# Fitting a minibinder to the helical face of a DUF924 protein

A phenylalanine stood out on the target, a DUF924 domain-containing protein from Pseudomonadota. Side chains from the first, second and last helices of an 80-residue minibinder converged on its ring, while the binder's second helix ran across the surrounding, mostly helical surface.

Target sequence: MPRNAFRGSAHAYATDGLARRYAQWALAAGFDQQVEPALRMFFYLPYEHAEDAALQREAVELFSALGDADSLQWATQHEDIIQRFGRFPHRNAALGRDSTQDEQRFLDEGGFAG

Starting binder: SNYIKILRKNEKYYDEFAELMDLLAIGLAGKINPELLKDKKLKKAIKKIFLERAKKLEKKSEAKEAVKFAKKLFKEFVEN

Predicted structure:
Amino acid sequence: MPRNAFRGSAHAYATDGLARRYAQWALAAGFDQQVEPALRMFFYLPYEHAEDAALQREAVELFSALGDADSLQWATQHEDIIQRFGRFPHRNAALGRDSTQDEQRFLDEGGFAG
Amino acid sequence: SNYIKILRKNEKYYDEFAELMDLLAIGLAGKINPELLKDKKLKKAIKKIFLERAKKLEKKSEAKEAVKFAKKLFKEFVEN
Repeated sequence: MPRNAFRGSAHAYATDGLARRYAQWALAAGFDQQVEPALRMFFYLPYEHAEDAALQREAVELFSALGDADSLQWATQHEDIIQRFGRFPHRNAALGRDSTQDEQRFLDEGGFAG
Repeated sequence: SNYIKILRKNEKYYDEFAELMDLLAIGLAGKINPELLKDKKLKKAIKKIFLERAKKLEKKSEAKEAVKFAKKLFKEFVEN
């Protein structure tokens, strides 16, 4: 399949969107409180992976409550990127998205996941 | 285990690991409530995607250990 694997693919949308819906359902049902602390992050990471400012805010709150400084710093870094650009610039090439001048500068300066 | 540390250590493969982590989230939810993964076609698709993505990523020597750990968790979550 030589076309962009992320565009129009049911597989790509199934993993990203499906994981988010499962995480939202799990958190609403309190599943994160039903597992040991080391596993809770698996329900928070889909929010952290979302190009959505509200979900990023929720992820930061969830990781703050978890009490692990490294996890919180990582989550805050993700939120800062979404606040600045509305999306993750490092995904642009893989998603067939043209980077803006500001996004390209961010990537050139050793930005996230670059 | 310190999974956040693993993710930060493998930052250049962030999106590849994000896909594996998404599938682990689905698996963990289904382990807690099996009704979420009772659809055999969906469960089979989730397993297929996970194995294909893990196989690709483990070819990177620096990611091999992290992928091994993710595979262990996926087996625990999805195979109950």

A script chose the substitutions, and each variant was built on and compared with the working design, the best one up to that point. All structures and binding outcomes here were computed predictions, not measurements.

## The hydrophobic patch and the acidic edge

The first variant made the substitution I32K, at the end of binder helix 2, and came out far behind the starting design in the prediction. The isoleucine had rested against the target's F31, V35 and F43. Lysine found no lasting partner, and the binder adopted a different pose. A charged amine is costly to bury, which probably made it a poor match for this greasy patch.

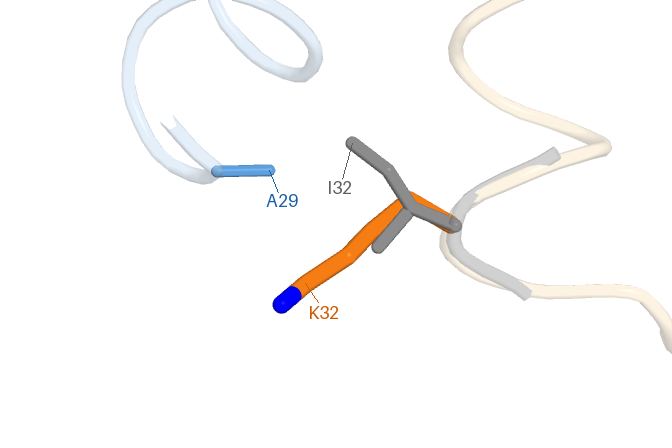
I32K near the target's A29, with the old binder laid onto the new pose; in close-ups the old side chain is gray, the new one orange and target residues blue. Throughout, dashed lines are the polar contacts of just the one model drawn; a bond that most other predictions lack is treated as absent in the text.

Pairing R8A in helix 1 with F77Y in helix 5 gave a variant predicted to bind much worse. Alanine still touched the target's W74 but gave up arginine's salt bridge to D70, and the binder's E11 also lost contact with W74. The new tyrosine stayed against the target's L39 and added a hydrogen bond to E36. The missing salt bridge was a plausible cause, although either substitution could have been responsible.

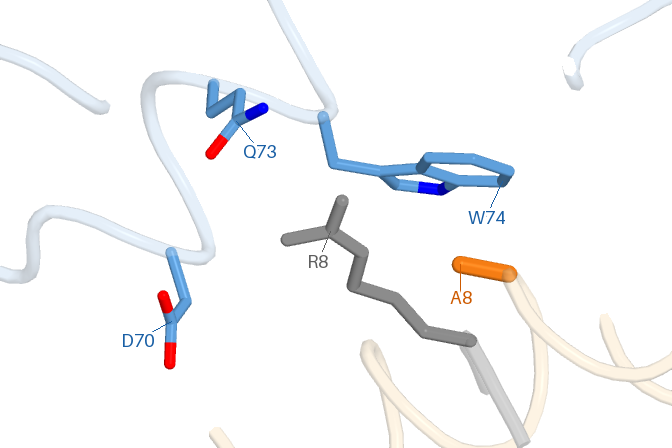
R8A beside the target's D70, Q73 and W74.

L28W in helix 2 and I49K in helix 4 together fell far behind in the prediction. The leucine had lain against the target's F42, the phenylalanine where the helices converged, and its neighbor F43. The isoleucine had met the target's H11 and T15. The variant could not be placed reliably, so crowding by tryptophan and the cost of a new charge both remained guesses.

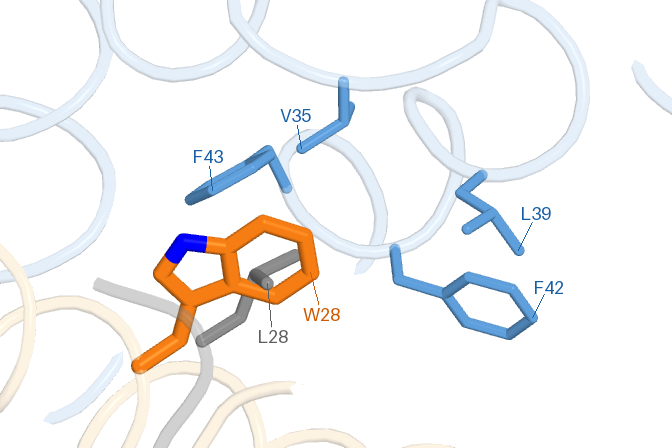
L28W among the target's V35, L39, F42 and F43.

With L37I, in helix 3, the binder was predicted to bind much worse. L37 had only grazed the target's Y22, yet its isomer left the complex without a dependable pose. The contacts did not explain so large an effect. Isoleucine branches closer to the backbone and may have disturbed the binder's own packing.

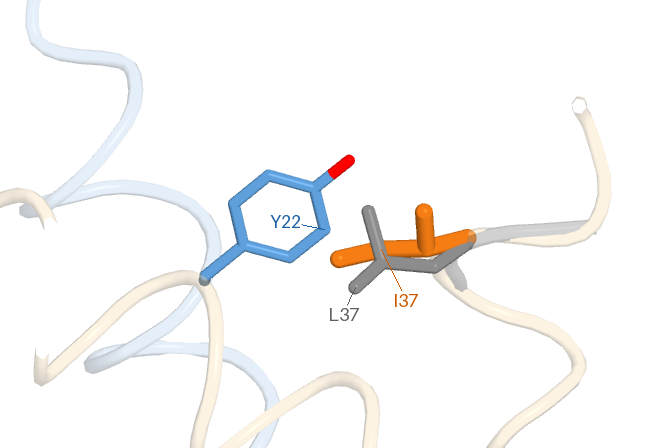
L37I next to the target's Y22.

Two substitutions in helix 1, K5Q and R8E, came out behind in the prediction. Glutamine lost the faint contact that K5 had made with the target's D70. At position 8, the salt bridge to D70 gave way to two negative charges side by side, and the binder's I49 also left the target's H11. Repulsion seemed a likely contributor, though this pair could not isolate it.

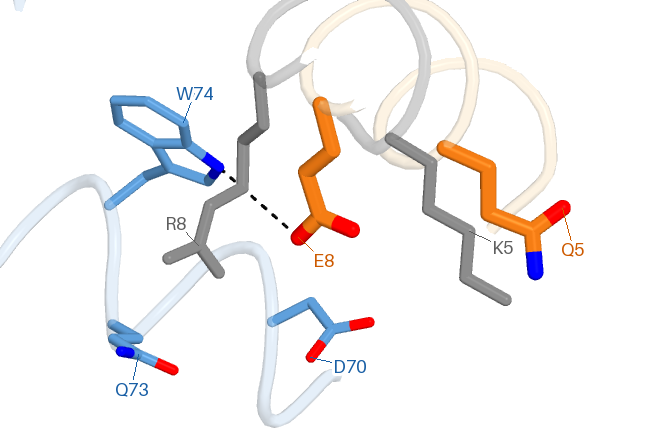
R8E and K5Q near the target's D70, Q73 and W74.

## The aromatic cluster and its flank

L36F, in helix 3, was predicted to bind better and became the working design. Like leucine, phenylalanine touched the target's Y22 and W25 and kept a backbone hydrogen bond to Y22, but it also reached F31. The larger, flat ring probably filled this aromatic corner more completely.

Other contacts shifted too. The binder's D15 gained a hydrogen bond to the target's Y13, and its L42 met Y22. Meanwhile, binder residues E11, N33 and I49 parted from the target's W74, W25 and H11, respectively.

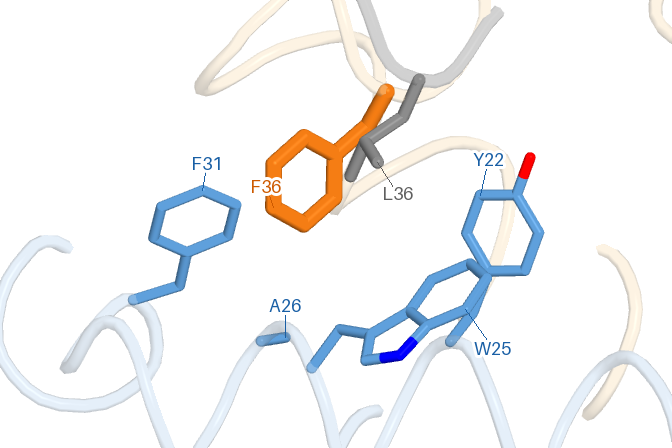
L36F with the target's Y22, W25, A26 and F31.

Adding I46E, in helix 4, put the next variant far behind the L36F design in the prediction. The isoleucine had merely brushed the target's L18, and with glutamate no credible pose emerged. So light a contact hardly accounted for the result. The hydrophobic side chain may have mattered more for holding the binder's helices together.

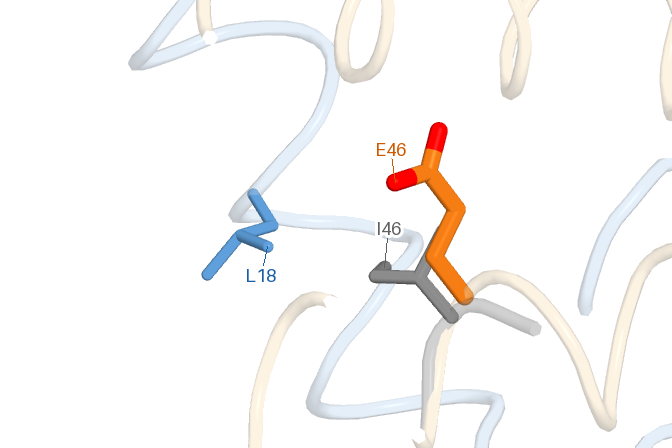
I46E beside the target's L18.

## Along the central helix

The variant with Y14E, early in helix 2, was predicted to bind much worse. Tyrosine had nestled among the target's W74, H78, H90 and F112, with a hydrogen bond to H78. Glutamate held on to none of them. The binder's neighboring D15 also lost the target's Y13, although its A25 gained contact with P46. A small, charged group apparently could not replace a broad ring among other rings.

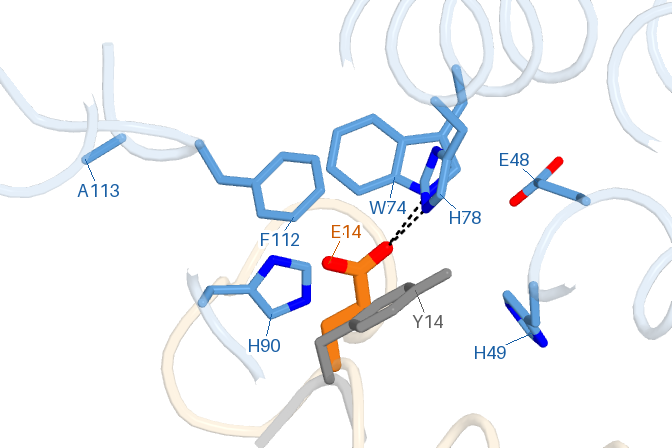
Y14E amid target residues including W74, H78, H90 and F112.

A25R, midway along the same helix, came out far behind in the prediction. Alanine had sat just within reach of the target's F42, F43 and P46, whereas the arginine variant had no trustworthy placement. Light contact need not mean spare room: this methyl group faced a nonpolar surface where a long, charged side chain probably could not fit.

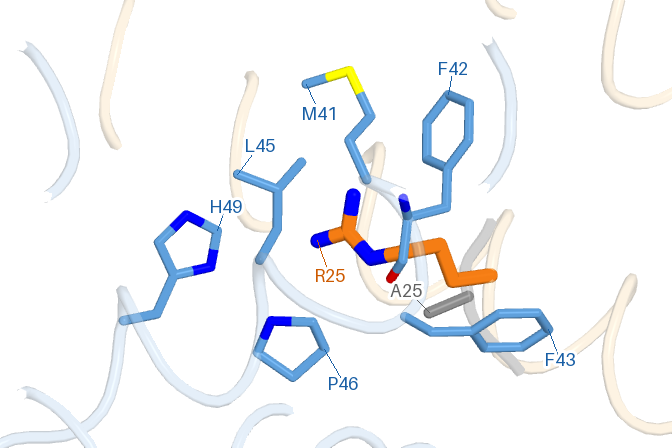
A25R near the target's F42, F43 and P46, with the variant laid onto the earlier design's pose.

Next came A18V with I26D, both in helix 2, and the pair was predicted to bind far worse. A18 had touched the target's H49, while I26 had covered L18, A19 and Y22. No reliable complex was obtained afterward. Putting aspartate on that largely hydrophobic surface looked costly, but valine's extra bulk and weaker preference for helices could also have contributed.

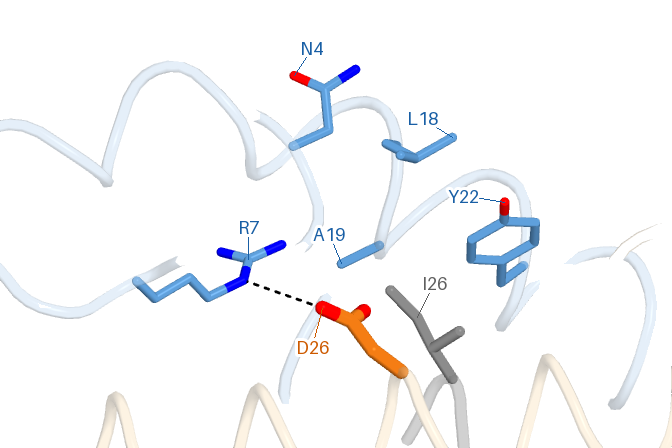
I26D with target residues including L18, A19 and Y22.

## Around W74 and across the helical face

I4Q, in helix 1, came out about level with the working design in the prediction and was not kept. Isoleucine had contacted the target's M41, S71 and W74. Glutamine let go of M41, retained the others and formed a hydrogen bond to S71. Farther along, the binder's D22 and A25 settled against the target's P46. The gains may have offset the loss, suggesting that this position could accept a neutral polar side chain.

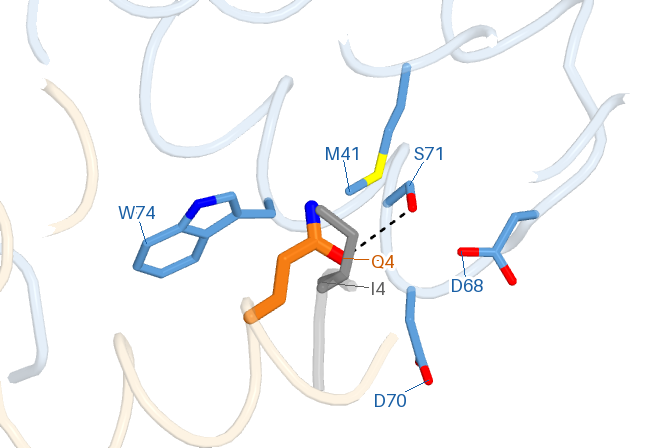
I4Q near the target's M41, S71 and W74.

Combining K12T, in the loop before helix 2, with A29L, late in that helix, produced a variant predicted to bind worse. Threonine reached the target's W74 and F112, where lysine had made no stable contact. Leucine added the target's Y22 and F43 to alanine's contact with F31. However, the pose shifted: the binder's Y14 lost W74 and H78, and its E11 gained a hydrogen bond to H49 but approached the target's like-charged E48. The local gains perhaps came at the expense of the overall fit.

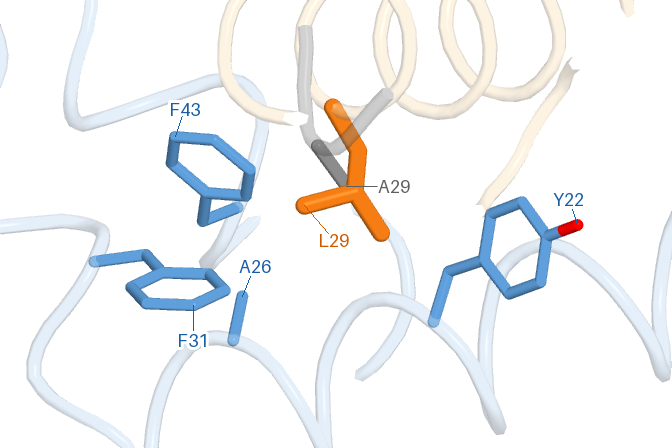
A29L among the target's Y22, A26, F31 and F43.

R8E was then tried alone and came out behind in the prediction. In the working design, R8 leaned on the target's W74 without the earlier salt bridge, and glutamate did the same. The losses lay elsewhere, in the salt bridge from binder D15 to target R91 and the contact between binder L42 and target Y22. Local packing did not explain the result, but a negative charge may have been unwelcome near the target's acidic E48 and D70.

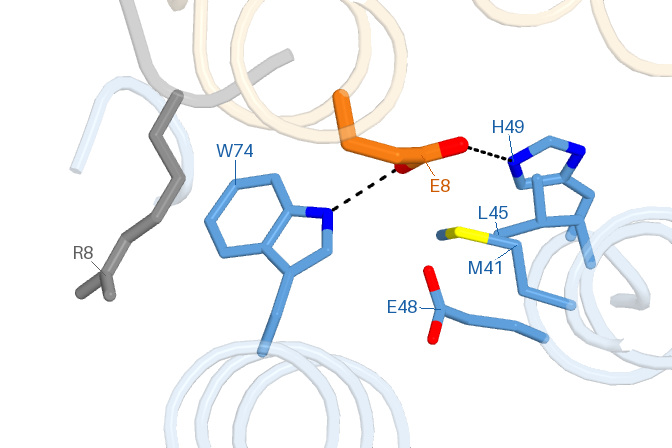
R8E near the target's M41, L45, E48 and W74, with the old binder laid onto the new pose.

A variant carrying I4F in helix 1 and D22F in helix 2 was predicted to bind much worse. I4 had lain against the target's M41, S71 and W74, and D22 had touched A19 while hydrogen bonding to H49. With both rings present, the binder found no convincing position. Phenylalanine could not supply that hydrogen bond, and either ring might have been too bulky.

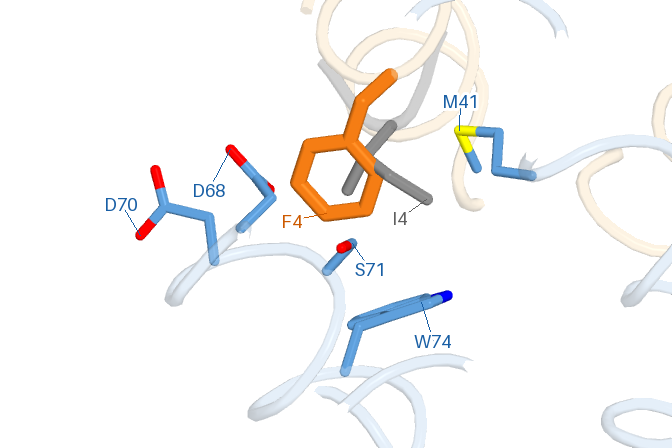
I4F beside the target's M41, D70, S71 and W74.

Y3L and R8I, both in helix 1, finished behind the working design in the prediction. Tyrosine had spanned the target's L39, M41 and F42, but leucine made no consistent contact. Isoleucine at position 8 kept the target's W74, added a backbone hydrogen bond to it and reached M41 and L45. That extra packing apparently did not make up for losing the ring, the positive charge or both.

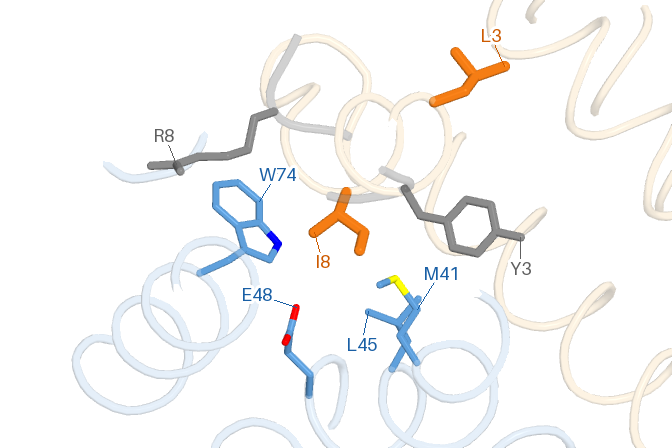
R8I and Y3L with the target's M41, L45, E48 and W74, with the old binder laid onto the new pose.

M21E and I32L, both in helix 2, came out ahead in the prediction and were carried forward. Methionine had rested on the target's F42 and L45. Glutamate left F42, kept L45 and formed a hydrogen bond to H49, whose ring can donate one to a carboxylate. Leucine preserved isoleucine's contacts with the target's F31, V35 and F43. Elsewhere, the binder's A25 gained P46 and its L42 lost Y22. The new hydrogen bond offered an appealing explanation, but neither substitution was tested alone.

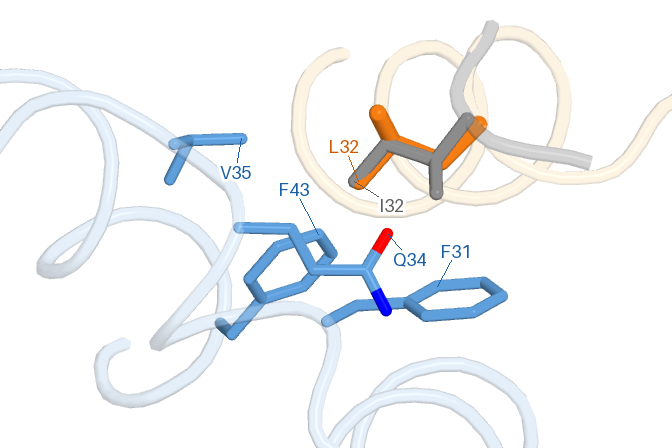
I32L against the target's F31, Q34, V35 and F43.

## The whole interface

The best design overall carried M21E, I32L and L36F. It was predicted to bind better than the starting binder, and its interface was modelled with confidence.

Final binder: SNYIKILRKNEKYYDEFAELEDLLAIGLAGKLNPEFLKDKKLKKAIKKIFLERAKKLEKKSEAKEAVKFAKKLFKEFVEN

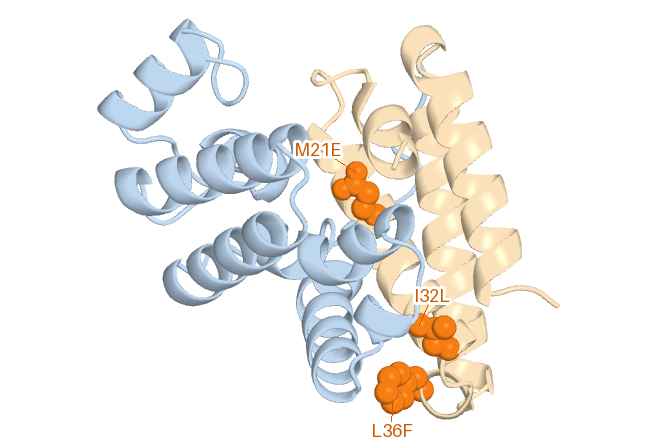
The final complex, with the target in pale blue, the binder in pale orange and the side chains that differ from the start as orange spheres.

The predictions favored a binder that covered the target's hydrophobic surface with well-sized nonpolar side chains. That meant phenylalanine at binder position 36 against Y22, W25 and F31, and an aliphatic residue at 32 against F31, V35 and F43. The binder's I26 and L28 continued that surface, with a small alanine at 25. Tyrosine was preferred to glutamate at 14, near the target's H90 and F112, and a ring may also have helped at 3.

Charge was favored where the target offered a partner. In the final model, the binder's E21 and D22 hydrogen bonded to the target's H49, while its D15, K5 and R8 formed salt bridges with R91, D70 and E48, respectively. Position 4 tolerated glutamine, but every variant that replaced R8 was predicted to bind worse.

The predictions argued against an acid at binder position 8 or 14, lysine at 32 and a bulky, charged residue at 25. They also favored leaving L37 and I46 in place, even though both hardly met the target.